The target was a flavin reductase like domain-containing protein: MEINEIFELVPQAAEQLPRGAFLTAGGSCWNPMTIGWAQFGVIWGKPIVTVLVRKSRHTFGLIEQTDVFTVSVPKSGELAKALAFCGSKSGRNVDKERESGLTRLPARAGGADGVKECGSFFECRIVNKRMLDLDELDPELRSRYYGANQALPNGDPHMLYFGEMLGVYKQS

The starting binder was a nanobody of 115 residues: QLQLVESGGGLVQAGGSMRLSCAASRNTKLLELGWHRQAPGKQRELVAKIVFEGTDYADSVKGRFTISRDNTKNTVYLQMNSLKVEDTAVYYCAAGDYVKEGIYWGQGTQVTVSS

The predicted pose of the binder on its target:
């Protein structure tokens, strides 16, 4: 698949992202997590999705044990309740599949299993990761997102996961 | 932006009860709402939180404190019963928007439990 063909779905994904998308890690535990921060671009000559996961999230432990993830993007404005549910830090339980109303979608391109109710999918292989360096962050952004009032005492930083797009497709 | 205003704090005897309220400036139906506290010389800690009907509590307050919300008033409450001197702290209302990775905080209200 050519890079320009892969990026045909990026505009809708970027438009939806401020309202949320789902991140799933590879492995045996299917646990959708809501994300609103991601990047789509070209690095190392490859189409890349970069996703950010705070250390406090259950998915951080899951994604650290695998080399694949999938971003599942709702159709415009859909799934608001499920996005709120899967975004909660208090929702740390093994029954998200039953309680969220979401259905596992088997991976097609070697990524993680996605969220069937979504409209488009970015299956990715992790090619790099980097903990966000809070000392290099703009002081106002550090205070806003990583201040003393976060879930963990050290600012609860994000790990950045750089995922090469293995397959990008839509589903009606 | 979302503004949060706490009320209901003050002085109370050990064993007593108190209810904190937090009014939000706009709709919070899809947000996680919660209460945190910070005692002198300690780090701020989660006390209770609520998303839709799901609640979670710190072990130190389970069975004594109850979080609830009224979506028609955009208000979250913390009912505190069987108060102990160790519950003395500044209590902060919080609202979490996980899509935007943001947490909004009130200014805090002092709760002082006397023996």
């Amino acid at each position: 698949m050519e890079i320009n063909e892969i990026f045909e779905l990026v505009p809708q994904a970027a438009e939806q992202l401020p309202r949320g998308a789902f991140l799933t890690a590879g492995g045996s535990c299917w646990n959708p997590m809501t994300i609103g921060w991601a990047q789509f671009g070209v690095i190392w000559g490859k189409p890349i999705v970069t996703v950010l996961v705070r250390k406090s999230r259950h998915t951080f432990g899951l994604i650290e044990q695998t080399d694949v993830f999938t971003v599942s993007v709702p159709k415009s404005g859909e799934l608001a309740k499920a996005l709120a549910f899967c975004g909660s830090k208090s929702g740390r339980n093994v029954d998200k599949e039953r309680e969220s109303g979401l259905t596992r979608l088997p991976a097609r391109a070697g990524g993680a299993d996605g969220v069937k109710e979504c409209g488009s999918f970015f299956e990715c292989r992790i090619v790099n990761k980097r903990m966000l360096d809070l000392d290099e962050l703009d002081p106002e952004l550090r205070s806003r997102y990583y201040g003393a009032n976060q879930a963990l005492p050290n600012g609860d930083p994000h790990m950045l996961y750089f995922g090469e797009m293995l397959g990008v497709y839509k589903q009606s | 932006q979302l503004q949060l205003v706490e009320s209901g704090g003050g002085l109370v005897q050990a064993g007593g009860s108190m209810r904190l309220s937090c009014a939000a400036s706009r709709n919070t139906k899809l947000l996680e709402l919660g209460w945190h506290r910070q005692a002198p010389g300690k780090q701020r800690e989660l006390v209770a939180k609520i998303v839709f009907e799901g609640t979670d509590y710190a072990d130190s307050v389970k069975g004594r404190f109850t979080i609830s919300r009224d979506n028609t008033k955009n208000t979250v409450y913390l009912q505190m019963n069987s108060l102990k001197v160790e519950d003395t702290a500044v209590y902060y209302c919080a609202a979490g928007d996980y899509v935007k990775e943001g947490i909004y905080w009130g200014q805090g209200t002092q709760v002082t439990v006397s023996s």

In the starting complex, the nanobody's first two binding loops, CDR1 and CDR2, lay along target residues Ala80 to Ser90. Its third loop, CDR3, touched the same stretch and also reached target Pro18 to Gly20, Trp37, Arg54, Arg144 and His158. Numbering runs sequentially along each chain and follows no antibody scheme. Every structure and binding effect described here was computed, and none was measured.

It seemed from the predictions that p.Val51Ser, p.Val99Tyr and p.Glu101Gln together left affinity far lower than that of the starting design, the current lead. Binder Val51 had rested against target Ser88, and binder Val99 against target Pro18, Arg19 and Gly20. Binder Glu101 had formed a salt bridge with target Arg54, which neutral glutamine cannot do. The candidate could not be placed reliably on the target, so lost charge pairing was only one possible explanation.

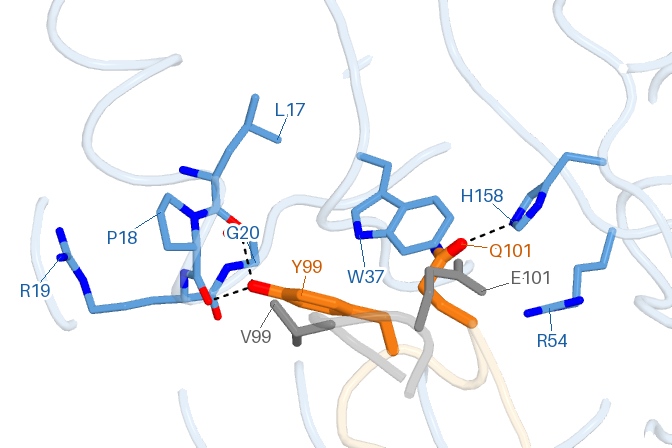
The p.Val99Tyr and p.Glu101Gln changes, with old side chains in gray, new ones in orange, and target residues including Pro18, Arg19 and Arg54 in blue. Here and below, any dashes link polar atoms that lie close in one sampled model; the description keeps to bonds found in a majority of the models.

After p.Tyr98Asp, p.Val99Ile and p.Ile103Pro, predicted affinity was lower, and the binding geometry was uncertain. Binder Tyr98 had covered target Gly87 and Ser88, while binder Ile103 had made a backbone hydrogen bond to target Arg144. Aspartate offers less packing surface than tyrosine, isoleucine needs more room than valine, and proline restricts the backbone and lacks an amide hydrogen. Any of these might have hurt.

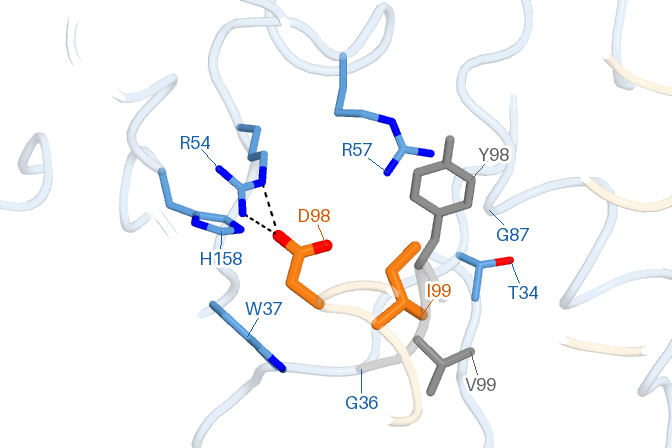
The p.Val99Ile and p.Tyr98Asp changes, with target Trp37, Arg54, Arg57 and Gly87.

Our calculations indicated that p.Glu101Asp disfavored complex formation. Besides pairing with target Arg54, binder Glu101 had lain against target Trp37 and His158 and hydrogen-bonded to the latter. Aspartate keeps the charge but is one methylene shorter. No dependable structure emerged, but this isolated change suggested that reach mattered and that negative charge alone was not enough.

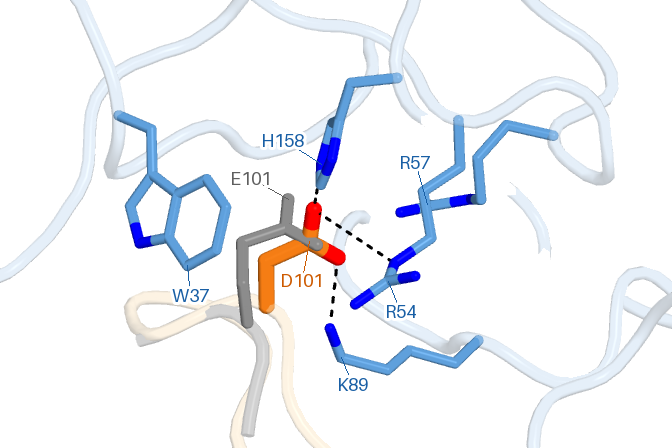
The p.Glu101Asp change, with target Trp37, Arg54 and His158.

If the binder underwent p.Leu30Thr, p.Tyr98Leu and p.Glu101Ile, its complex was expected to form far less readily. Binder Leu30, in CDR1, had made nonpolar contact with target Ala80 and Ala84. The candidate shortened that side chain and removed both the ring beside target Gly87 and the charge facing target Arg54. Its placement was unresolved, and the effects could not be separated.

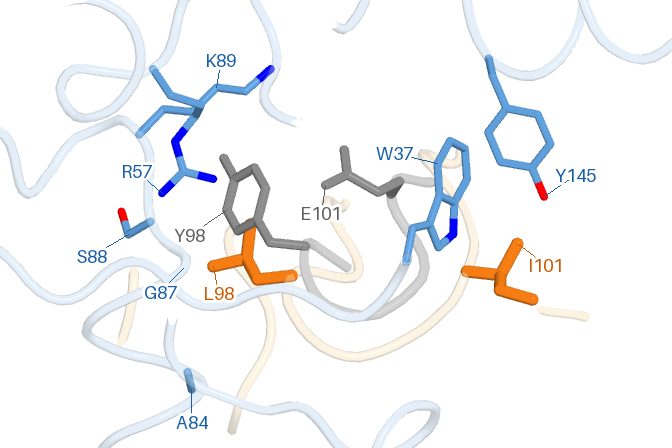
The p.Glu101Ile and p.Tyr98Leu changes laid onto the earlier design's pose, with target Trp37, Gly87 and Ser88.

Adding p.Val51Tyr, p.Asp56Asn and p.Glu101Phe was predicted to make binding much weaker. In CDR2, binder Val51 had sat against target Ser88, whereas binder Asp56 had only grazed target Ser90. The new rings may have crowded the interface, and phenylalanine could not keep the salt bridge to target Arg54, but there was no trustworthy model to check this against. The starting design remained the current lead.

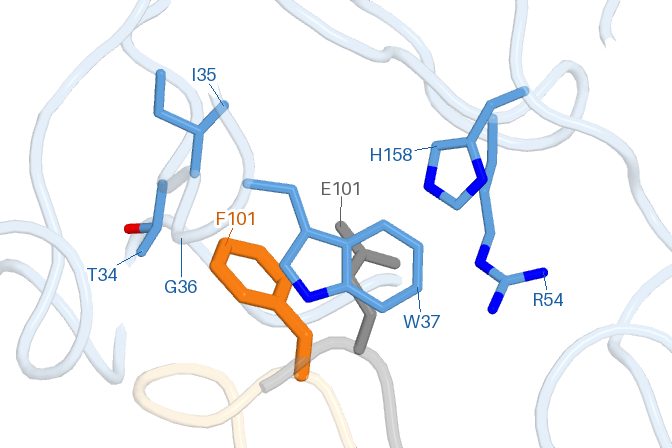
The p.Glu101Phe change laid onto the earlier design's pose, with target Trp37, Arg54 and His158.

It appeared that p.Gly102Leu left modelled affinity far higher. This CDR3 glycine had hardly reached target Arg144 and Tyr145, while leucine packed against both. An arginine's hydrocarbon stem and a tyrosine's ring offer nonpolar surface, which leucine plausibly buried. Other contacts shifted too: binder Val51 gained contact with target Phe85, and binder Ile103 moved its backbone hydrogen bond from target Arg144 to Gln150. This candidate became the current lead.

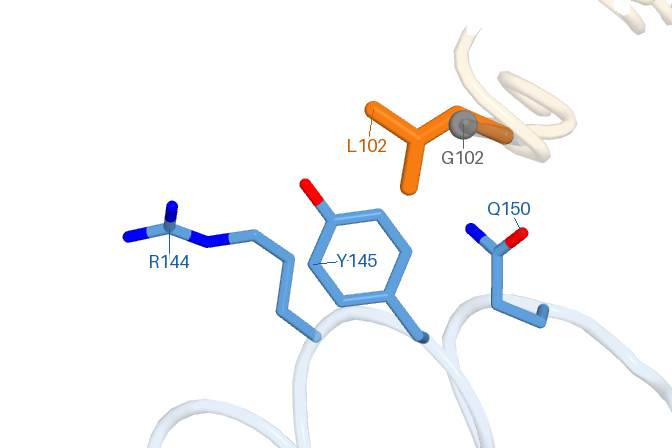
The p.Gly102Leu change, with target Arg144, Tyr145 and Gln150.

After p.Glu32Ile, p.Lys49Gln and p.Ile103His were made on that lead, computed affinity was far lower. Binder Glu32 in CDR1 and Lys49 in CDR2 had hydrogen-bonded to target Ser88, and the lysine also to the backbone of target Lys89. Isoleucine kept only the packing against that serine, and glutamine scarcely reached it. Binder His103 lost the backbone bond to target Gln150. Together these polar losses probably explained the drop.

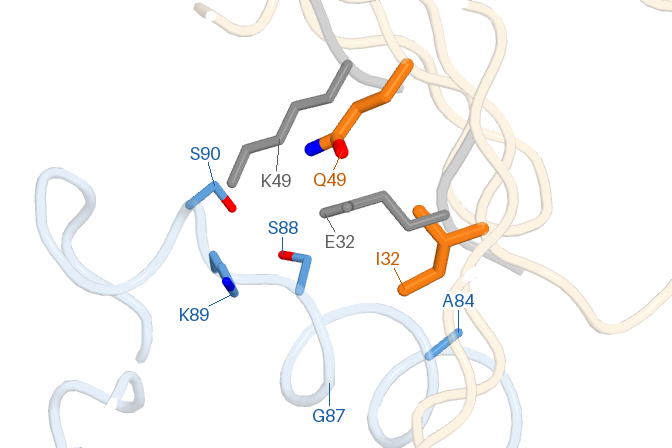
The p.Glu32Ile and p.Lys49Gln changes, with target Ser88, Lys89 and Ser90.

Our calculations indicated that p.Glu53Trp, p.Val99Tyr and p.Glu101Tyr strongly disfavored complex formation. Binder Glu53, in CDR2, had formed a salt bridge with target Lys81, as binder Glu101 had with target Arg54. Large neutral rings replaced both acids, along with the compact valine beside target Pro18. With no reliable structure, lost charges and crowding both remained plausible causes.

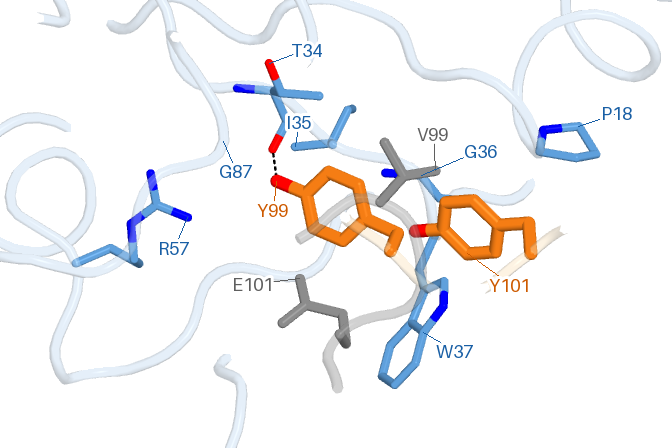
The p.Val99Tyr and p.Glu101Tyr changes, with target Pro18, Gly36 and Trp37.

If the binder underwent p.Phe52Tyr, its complex was predicted to form about as readily. Either ring at this CDR2 position lay against target Lys81 and Ala84, so the added hydroxyl seemed tolerated without contributing much. The current lead kept Phe52.

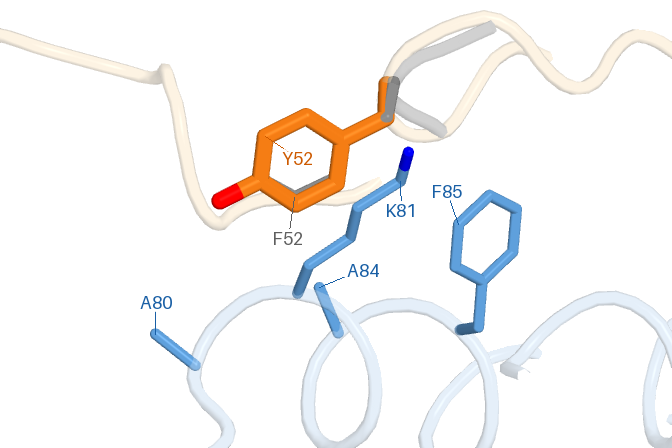
The p.Phe52Tyr change, with target Lys81, Ala84 and Phe85.

Adding p.Tyr98Thr, p.Glu101Leu and p.Leu102Trp was expected to make binding much weaker. These CDR3 changes removed the ring beside target Gly87 and Ser88, took away the charge facing target Arg54, and enlarged the side chain that had fitted against target Arg144 and Tyr145. The new contacts could not be established, and the result did not show whether binder Trp102 alone would be tolerated.

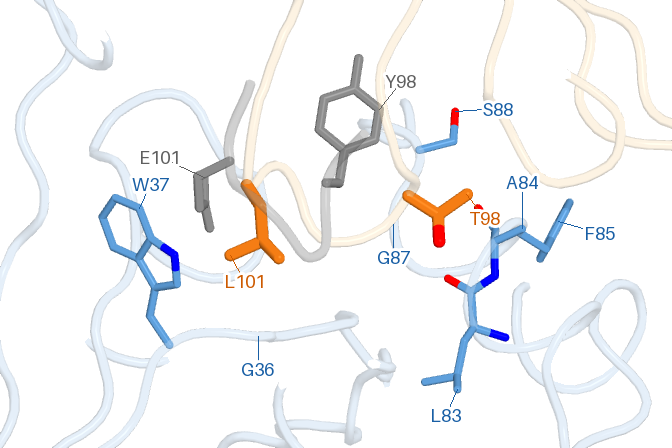
The p.Glu101Leu and p.Tyr98Thr changes laid onto the earlier design's pose, with target Trp37, Gly87 and Ser88.

It seemed that p.Glu101Trp left predicted affinity far lower. Tryptophan spread across target Met33, Trp37, Arg54, Arg57 and His158, but the salt bridge and backbone hydrogen bond to target Arg54 vanished, as did the hydrogen bond to target His158. Elsewhere, binder Lys49 lost its bond to the backbone of target Lys89. Broader packing apparently could not replace well-matched polar interactions.

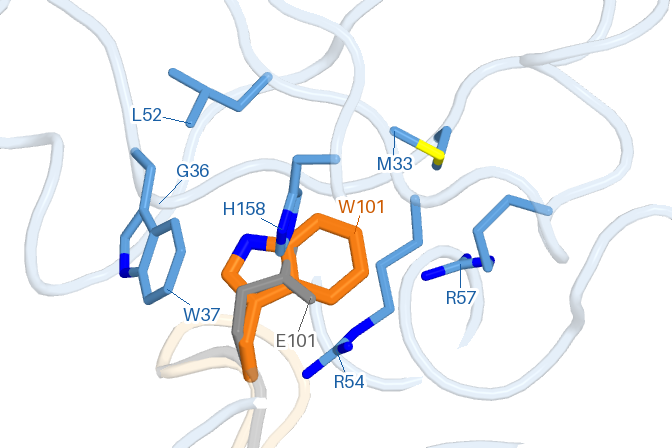
The p.Glu101Trp change, with target Met33, Trp37, Arg54, Arg57 and His158.

After p.Leu30Asn, p.Tyr98His and p.Ile103Val, modelled affinity was about the same. Binder Asn30 only brushed target Ala80, where leucine had packed. Binder His98 stayed against target Gly87 and Ser88 and added a hydrogen bond to the glycine's backbone. Binder Val103 preserved the backbone bond to target Gln150. Gains and losses may have cancelled, or each may have been small. The current lead was unchanged.

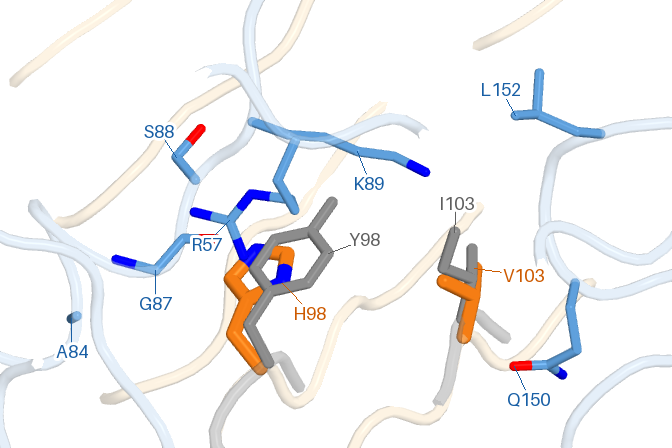
The p.Tyr98His and p.Ile103Val changes, with target Gly87, Ser88 and Gln150.

Our calculations indicated that p.Lys100Met disfavored complex formation. At this CDR3 position, lysine and methionine alike made only glancing contact with target Trp37 and Tyr145. In the binder's framework, Trp105 switched its hydrogen bond from the backbone of target Gln150 to that of Asn149. These contacts did not clearly explain the loss.

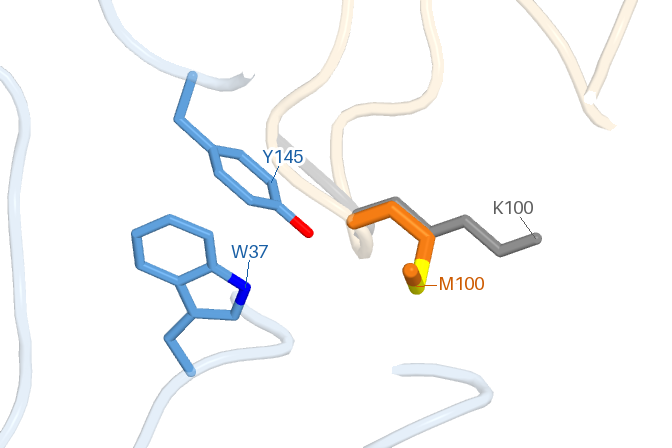
The p.Lys100Met change, with target Trp37 and Tyr145.

If the binder underwent p.Leu30Asp, p.Phe52Tyr and p.Tyr98His, its complex was expected to form more readily. Binder Asp30 only skimmed target Ala80 and Ala84, binder Tyr52 kept the packing against target Lys81 and Ala84, and binder His98 again added a hydrogen bond to the backbone of target Gly87. The latter two changes had each appeared in a candidate with no net effect, and the first was never tested alone, so none could take sole credit. All three joined Leu102 in the new current lead.

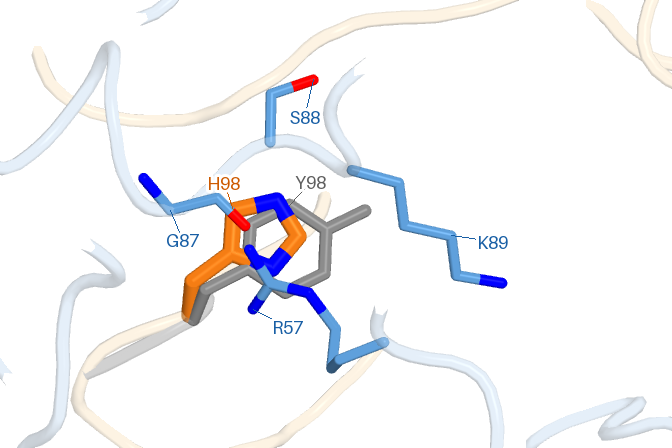
The p.Tyr98His change, with target Arg57, Gly87, Ser88 and Lys89.

Adding p.Gly54Asn to that lead was predicted to make binding little different. Asparagine in CDR2 rested on target Phe85, which glycine had only just reached. The extra contact brought no evident benefit, and the change was not kept.

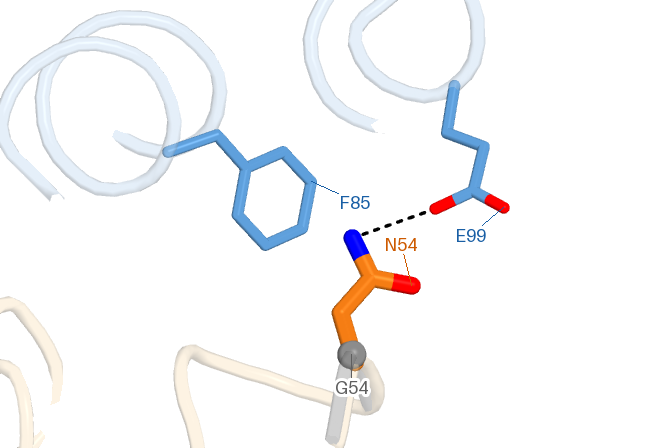
The p.Gly54Asn change, with target Phe85 and Glu99.

The best design overall carried p.Leu30Asp, p.Phe52Tyr, p.Tyr98His and p.Gly102Leu. Its interface was modelled with confidence, and its predicted binding was far better than that of the start. Its sequence was: QLQLVESGGGLVQAGGSMRLSCAASRNTKDLELGWHRQAPGKQRELVAKIVYEGTDYADSVKGRFTISRDNTKNTVYLQMNSLKVEDTAVYYCAAGDHVKELIYWGQGTQVTVSS

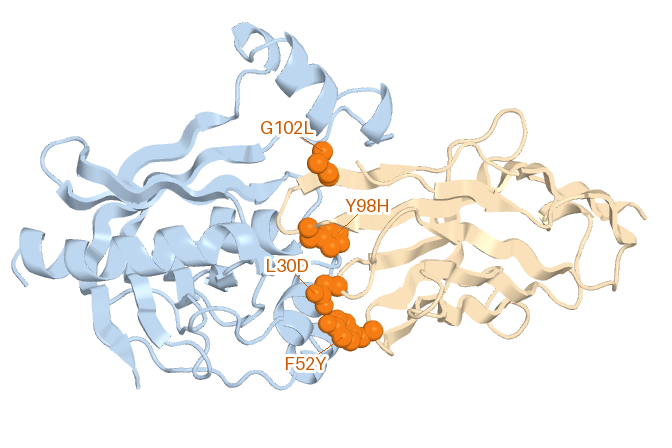
The whole final complex, with the target in pale blue, the binder in pale orange, and side chains that differ from the start as orange spheres.

For this target, the predictions favored glutamate at binder position 101, pairing with target Arg54 beside Trp37 and His158. Every candidate that replaced it fared worse, even with aspartate. They also favored leucine over glycine at position 102, supplying nonpolar bulk against target Arg144 and Tyr145, and lysine over methionine at position 100.

Evidence elsewhere came mostly from combined changes and was less certain. It favored hydrogen-bonding side chains at binder positions 32 and 49 facing target Ser88, an aromatic ring at 52 and an acid at 53 beside target Lys81, and histidine or tyrosine at 98 against target Gly87. Compact valines suited binder positions 51 and 99, and isoleucine or valine at 103 preserved the backbone bond to target Gln150. Above all, the predictions argued against trading salt bridges and hydrogen bonds for hydrophobic bulk, even when the larger side chain touched more of the target.